The target is the bacterial antitoxin ParD.

Target sequence: MNVNLSPVFEEYIKQQLDTGMYNNASEVIREALRLKMQQDEVYQARLHALRTAIDDGFNSGESIPLDMSSIIADAKAKAEVDA

Starting binder sequence: SLAEENLSPEEQALTKEEGEILVDAFFKHGGTMSAFAKPLRILVKEGPTRDEMILAAEEMRDGIKERMKEGEDSPDVRQAVENLEQFIRALEAQ

Structure prediction before any mutation:
Amino acid sequence: MNVNLSPVFEEYIKQQLDTGMYNNASEVIREALRLKMQQDEVYQARLHALRTAIDDGFNSGESIPLDMSSIIADAKAKAEVDA
Amino acid sequence: SLAEENLSPEEQALTKEEGEILVDAFFKHGGTMSAFAKPLRILVKEGPTRDEMILAAEEMRDGIKERMKEGEDSPDVRQAVENLEQFIRALEAQ
């Protein structure tokens, strides 16, 4: 595999090496890829959780009446706790 | 929206994709908010932050409106848009 980096990425790598936190350019690149892979994993986990919640809702037994006021109240309560 | 401004670009992209999933599921399962009642309760219970909920609801509403222009329009679909607008307004008021 061959990889060419544009000047903006080469300059960024040089800046990271100048911090003294990395031994070489390969370490800078490996950490950047690790962070990107972590972001992608979180992103996919969120989409999977959403699809699962939708499927669980539709595959659950009894239908329930739509109560937008109750749903909104729950959403506000959830938002307060998570803040 | 203000909710969108409070989210990182990555979070914005995620909630936009979540909105697309919600729209597809909504129409796949009959195109009524009444049919979506249980999924909606689960999503709120396990769901994201206030700003992420607002953005996802906005994306779902906007996506439904686009499907209406393409011919998937009915009283139930119009009611779903109103339900989502009610949800958005209520959370924005907090």

Every structure and binding outcome here is a computed prediction, with no laboratory measurement behind it.

## Mutant 1: positions 15 and 47

Problem: Binder T15, in helix 2, has no steady target contact, and loop residue G47 grazes target K78 and D82. What do T15→V and G47→I do?

Solution: The pair is predicted to strengthen binding, and becomes the reference. V15 only brushes target R46, but the backbones of binder I47, V44 and K45 now hydrogen-bond to target K78. Replacing flexible glycine may steady this stretch, though neither substitution is tested alone.

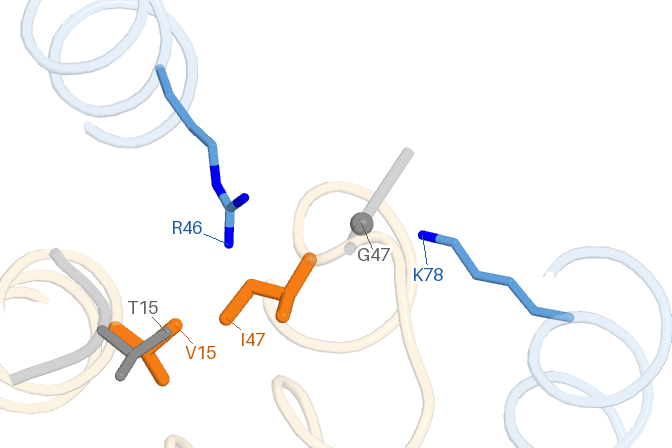
G47→I and T15→V with target R46 and K78, showing old side chains in gray, new ones in orange and target residues in blue. Each close-up shows one of several predicted models, with close polar atoms joined by dashes; the discussion ignores those that don't recur across predictions.

## Mutant 2: positions 17, 25, 52 and 90

Problem: Binder E17, A25 and A90 rest against target L47, I54 and I72 respectively, while E52 forms a salt bridge with target R46. How do E17→R, A25→Q, E52→M and A90→V fare?

Solution: Predicted affinity decreases sharply. Q25 and V90 keep their partners, but M52 loses the bridge and R17 brings positive charge near target R51. That repulsion may contribute.

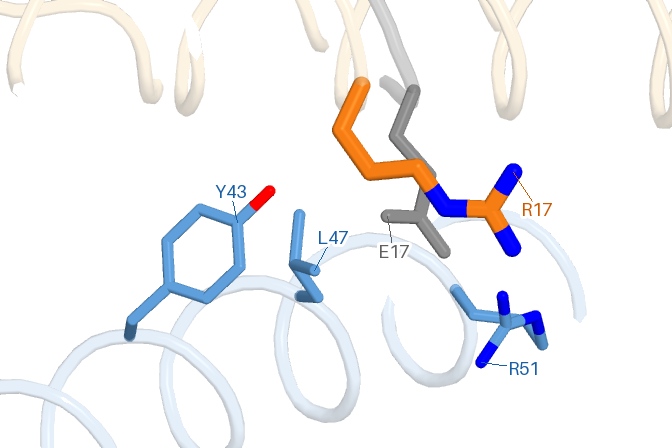
E17→R with target Y43, L47 and R51.

## Mutant 3: positions 46 and 52

Problem: Binder E46, in helix 3, lies against target L50 and A53, and E52 pairs with target R46. What follows from E46→D and E52→Y?

Solution: The mutant badly underperforms in silico. D46 retains only glancing contacts and Y52 forms no salt bridge. Aspartate may be too short to cover this nonpolar patch, or tyrosine may fit poorly.

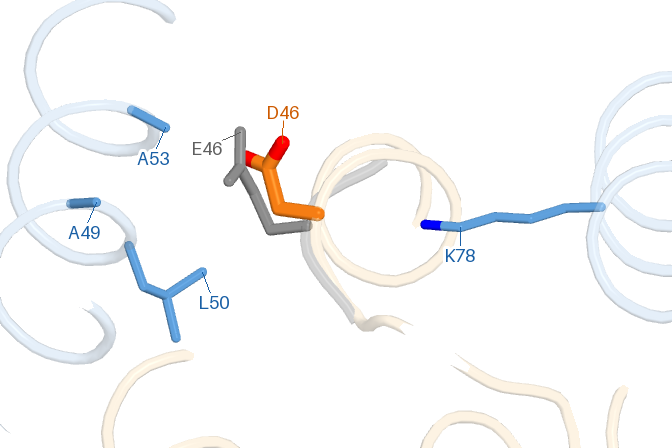
E46→D with target A49, L50, A53 and K78.

## Mutant 4: positions 38, 40, 52 and 83

Problem: Binder K38 hydrogen-bonds to the backbone of target G57 and E62. Binder L40 touches target M68 and I71, N83 touches target M68, and E52 bridges to target R46. What about K38→R, L40→M, E52→M and N83→T?

Solution: The set is predicted to be tolerated, with no clear gain, so the reference stays. R38 preserves the hydrogen bonds, M40 keeps target I71, and T83 keeps target M68. The bridge from position 52 is gone again, suggesting that its loss alone does not explain mutants 2 and 3.

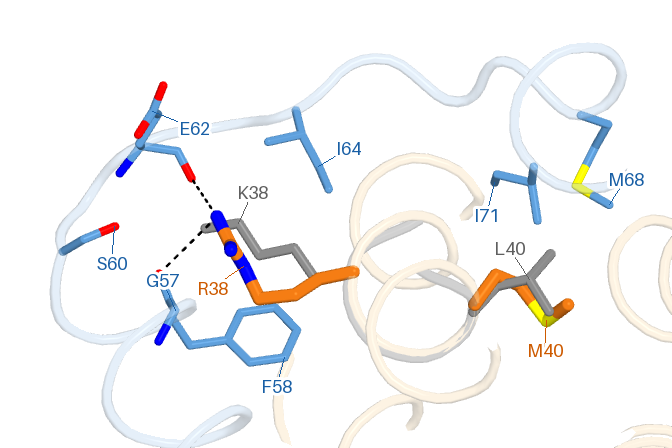
K38→R and L40→M with target G57, F58, E62, I64, M68 and I71.

## Mutant 5: positions 10, 15, 67 and 86

Problem: Binder E10 and V15 skim target Y43 and R46 respectively, R67 has no steady partner, and Q86 meets target M68 and I72. What happens with E10→A, V15→T, R67→A and Q86→R?

Solution: They are predicted to weaken binding greatly, and no reliable complex emerges. Without one, contacts cannot explain the result.

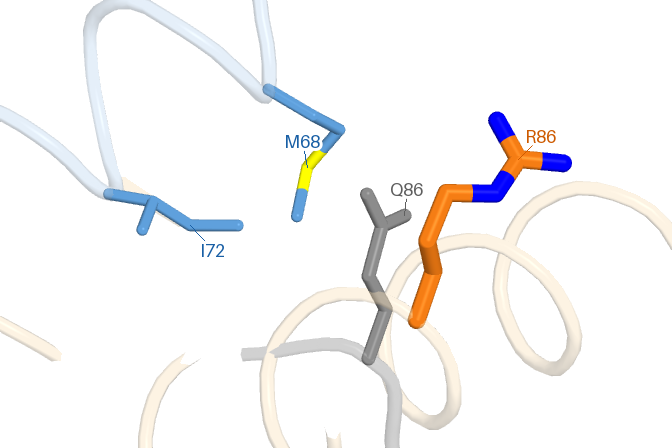
Q86→R laid onto the reference's pose, with target M68 and I72.

## Mutant 6: positions 86 and 94

Problem: Binder Q86, in helix 5, touches target M68 and I72, and terminal Q94 hydrogen-bonds to the backbone of target K76. How do Q86→N and Q94→R compare?

Solution: The pair is predicted to be very damaging, leaving the binder's placement uncertain. An arginine near target K76 could be repelled, but that is conjecture.

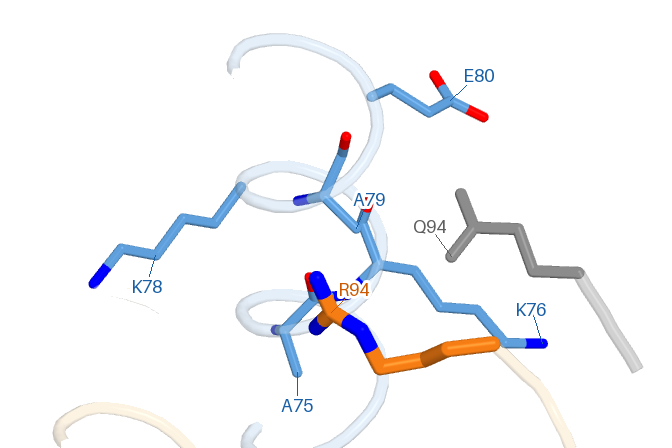
Q94→R laid onto the reference's pose, with target K76, K78 and E80.

## Mutant 7: positions 14, 25, 47 and 52

Problem: Binder L14 nestles against target Y43, R46 and L47. Binder A25, I47 and E52 engage target I54, K78 and R46 respectively. What comes of L14→F, A25→S, I47→V and E52→D?

Solution: Predicted affinity decreases. All four positions keep their partners, although binder Q86 loses target M68. The contacts offer no clear explanation.

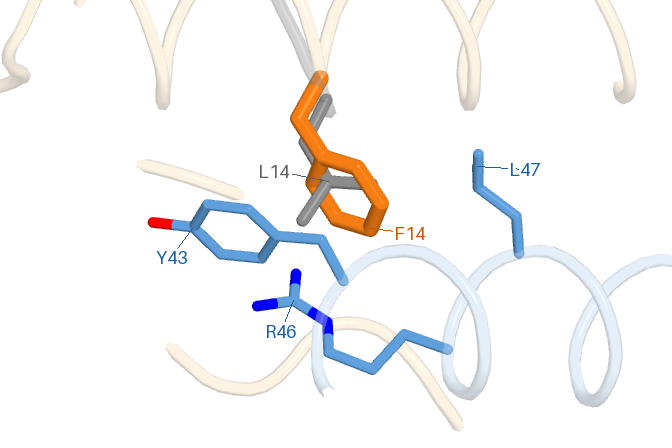
L14→F with target Y43, R46 and L47.

## Mutant 8: positions 13 and 14

Problem: Binder A13 has no lasting target contact, while L14 touches target Y43, R46 and L47. Do A13→S and L14→I matter?

Solution: Predicted binding is essentially unchanged, and the reference stays. S13 remains unengaged, and I14 loses target R46 but keeps Y43 and L47. A similarly sized hydrophobic side chain seems sufficient.

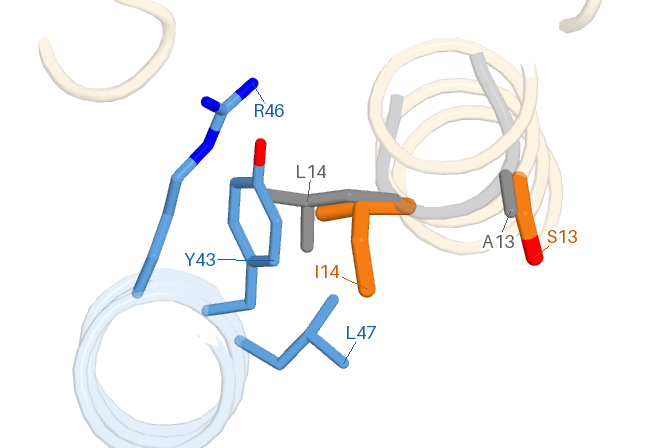
L14→I and A13→S with target Y43, R46 and L47.

## Mutant 9: positions 41 and 87

Problem: Binder R41 hydrogen-bonds to target S70, leans on I71 and forms a salt bridge with D74. Binder F87 covers target I71 and A75. What do R41→E and F87→W do?

Solution: The mutant underperforms in silico. W87 adds target I72, but E41 loses the arginine's interactions, and binder K38 loses its hydrogen bonds. Reversing the charge that complements target D74 is a likely cause.

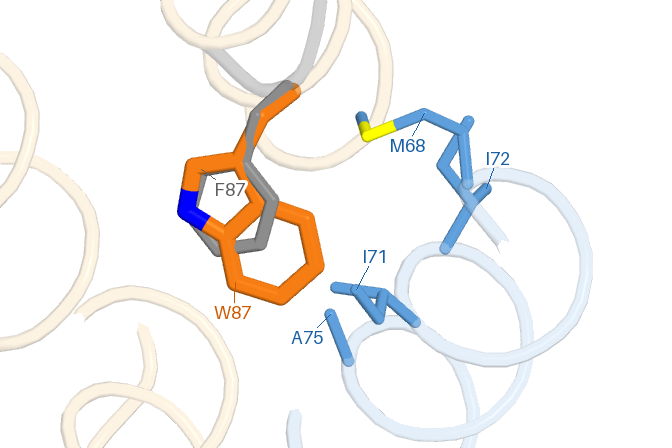
F87→W with target M68, I71, I72 and A75.

## Mutant 10: positions 14 and 86

Problem: Binder L14 sits against target Y43, R46 and L47, and Q86 against target M68 and I72. How do L14→R and Q86→F fare?

Solution: Predicted affinity falls steeply. R14 gains a salt bridge with target D40, but leaves R46 and L47 and approaches the positive K36. F86 keeps only target I72. The new bridge may be poor compensation for lost hydrophobic packing.

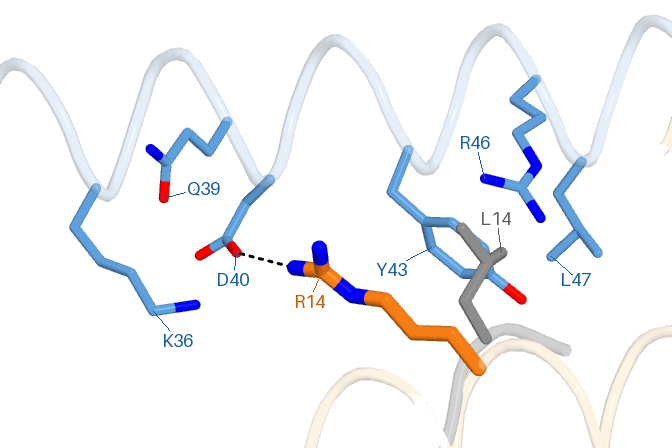
L14→R with target K36, D40, Y43, R46 and L47.

## Mutant 11: positions 36, 39, 86 and 90

Problem: In binder helix 3, F36 touches target L66 and P39 touches target F58. In helix 5, Q86 meets target M68 and I72, and A90 meets target I72. What follows from F36→L, P39→L, Q86→E and A90→E?

Solution: The combination is predicted to be advantageous, and becomes the reference. L36 keeps target L66, and L39 spans target I54 and F58. E86 and E90 both touch target I72, with E90 adding a salt bridge to K76. Binder S34 also gains a hydrogen bond to the backbone of target I64. Broader nonpolar coverage and complementary charge may both help.

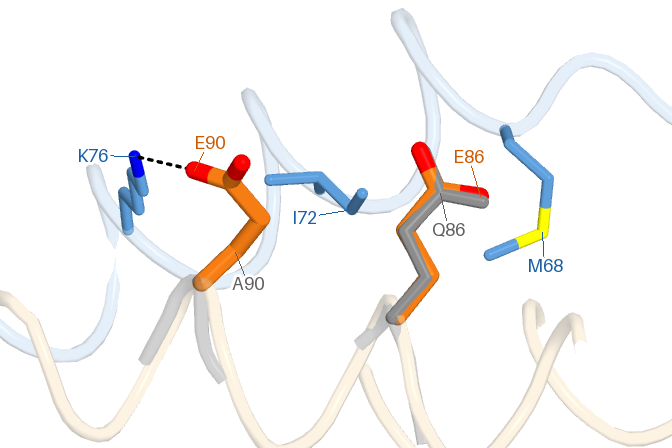
Q86→E and A90→E with target M68, I72 and K76.

## Mutant 12: positions 22 and 91

Problem: Binder L22 lightly touches target L50 and I54, and L91 rests on target A75. What happens with L22→R and L91→N?

Solution: The mutant falls far behind in silico, with no dependable pose. Polar replacements for these leucines might disrupt the interface or the binder's own core.

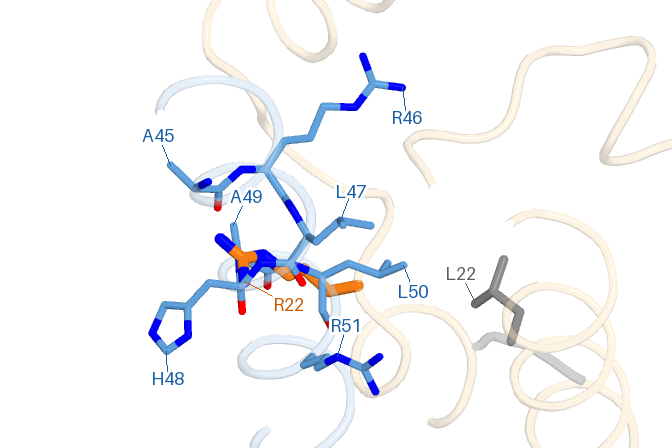
L22→R laid onto the reference's pose, with target R46, L47, L50 and R51.

## Mutant 13: positions 25 and 44

Problem: Binder A25 faces target I54. Binder V44 contacts target D74 and A75, and its backbone hydrogen-bonds to K78. What about A25→W and V44→S?

Solution: These are predicted to weaken binding severely, and the complex cannot be modelled with confidence. Tryptophan may crowd alanine's site, while serine offers less nonpolar surface than valine.

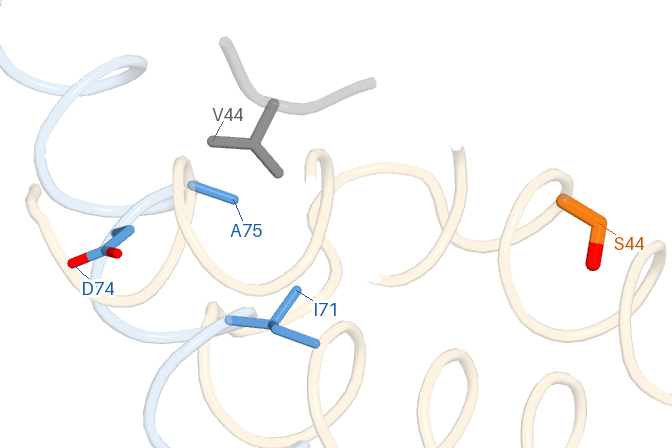
V44→S laid onto the reference's pose, with target I71, D74 and A75.

## Mutant 14: positions 38, 39, 47 and 87

Problem: Binder K38 bonds to the backbone of target G57 and E62, and L39 covers target I54 and F58. Binder I47 bonds to target K78, and F87 covers target I71 and A75. How do K38→W, L39→I, I47→Q and F87→Y compare?

Solution: The set is predicted to be damaging. Q47 adds a hydrogen bond to target R46 and Y87 reaches target I72, but W38 loses the bond to target G57 and I39 loses target I54. Those losses may outweigh the gains.

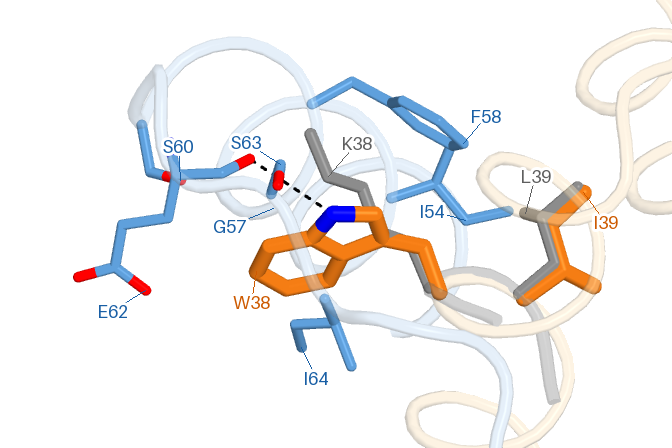
K38→W and L39→I with target I54, G57, F58, E62 and I64.

## Mutant 15: positions 39 and 94

Problem: Binder L39 spans target I54 and F58, while Q94 hydrogen-bonds to target E80 and the backbone of K76. What do L39→Y and Q94→M do?

Solution: Predicted affinity decreases. Y39 loses target F58, as do binder A35 and K38. M94 touches target K76, A79 and E80 without hydrogen bonding. Either the reduced coverage of target F58 or the missing bonds could be responsible.

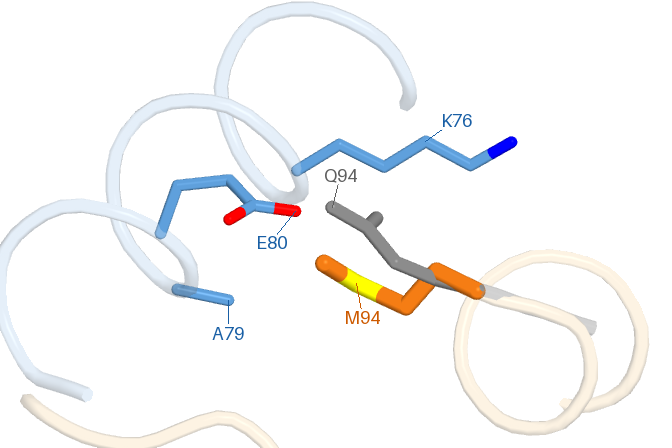
Q94→M with target K76, A79 and E80.

## Mutant 16: positions 46 and 52

Problem: Binder E46 lies along target L50 and A53, and E52 pairs with target R46. What comes of E46→P and E52→Y?

Solution: The pair is predicted to weaken binding. P46 leaves its patch, Y52 forms no bridge, and binder I47 loses its backbone bond to target K78. Proline may distort the end of helix 3, but tyrosine, shared with mutant 3, is also a suspect.

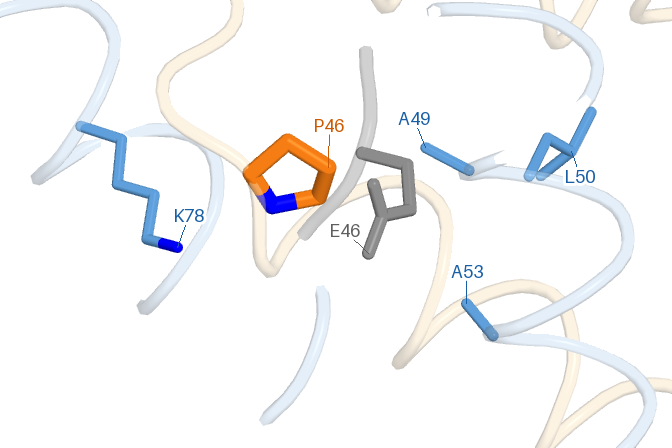
E46→P with target A49, L50, A53 and K78.

## Mutant 17: positions 17, 18, 21 and 42

Problem: Binder E17 touches target L47, and E18 bridges to target R46. Binder I21 meets target L50 and R51, and I42 meets target A53 and I54. How do E17→I, E18→N, I21→V and I42→V fare?

Solution: The mutant underperforms in silico. All four keep their packing partners, but neutral N18 loses the salt bridge, and binder L14 slips off target L47. The missing charge and smaller valines plausibly loosen the fit.

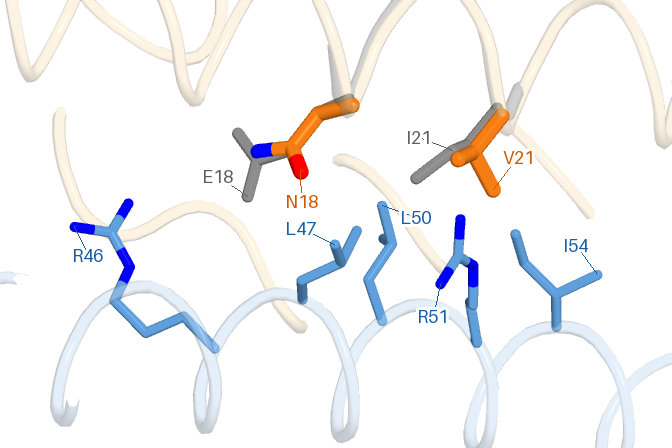
I21→V and E18→N with target R46, L47, L50, R51 and I54.

## What ParD wants from a binder

The best design is mutant 11, carrying T15→V, G47→I, F36→L, P39→L, Q86→E and A90→E. It far outperforms the starting binder in silico, with a confidently modelled interface.

Final sequence: SLAEENLSPEEQALVKEEGEILVDAFFKHGGTMSALAKLLRILVKEIPTRDEMILAAEEMRDGIKERMKEGEDSPDVRQAVENLEEFIRELEAQ

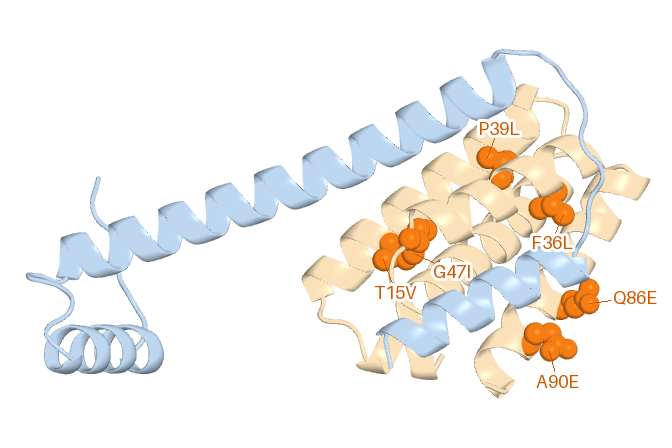
The final complex, with the target in pale blue, the binder in pale orange and side chains that differ from the start as orange spheres.

Substitutions come in groups, so lessons about single positions are inferences. The predictions favor nonpolar coverage along ParD's helices: leucine or isoleucine at binder 14 for target Y43 and L47, isoleucines at 21 and 42 for the stretch from target L50 to I54, and leucine at 39 for target I54 and F58. Binder V44, F87 and L91 enclose target A75.

Around that packing, they favor matched charges: binder E18 for target R46, R41 for target D74 and E90 for target K76. Lysine or arginine at binder 38 and glutamine at 94 hydrogen-bond to the target backbone, while the binder's backbone around I47 holds target K78. The salt bridge from binder E52 appears dispensable.

The predictions argue against arginine at binder 14 or 17, an acid at 41, great bulk at 25, aspartate or proline at 46 together with tyrosine at 52, and polar replacements at 22, 44 and 91.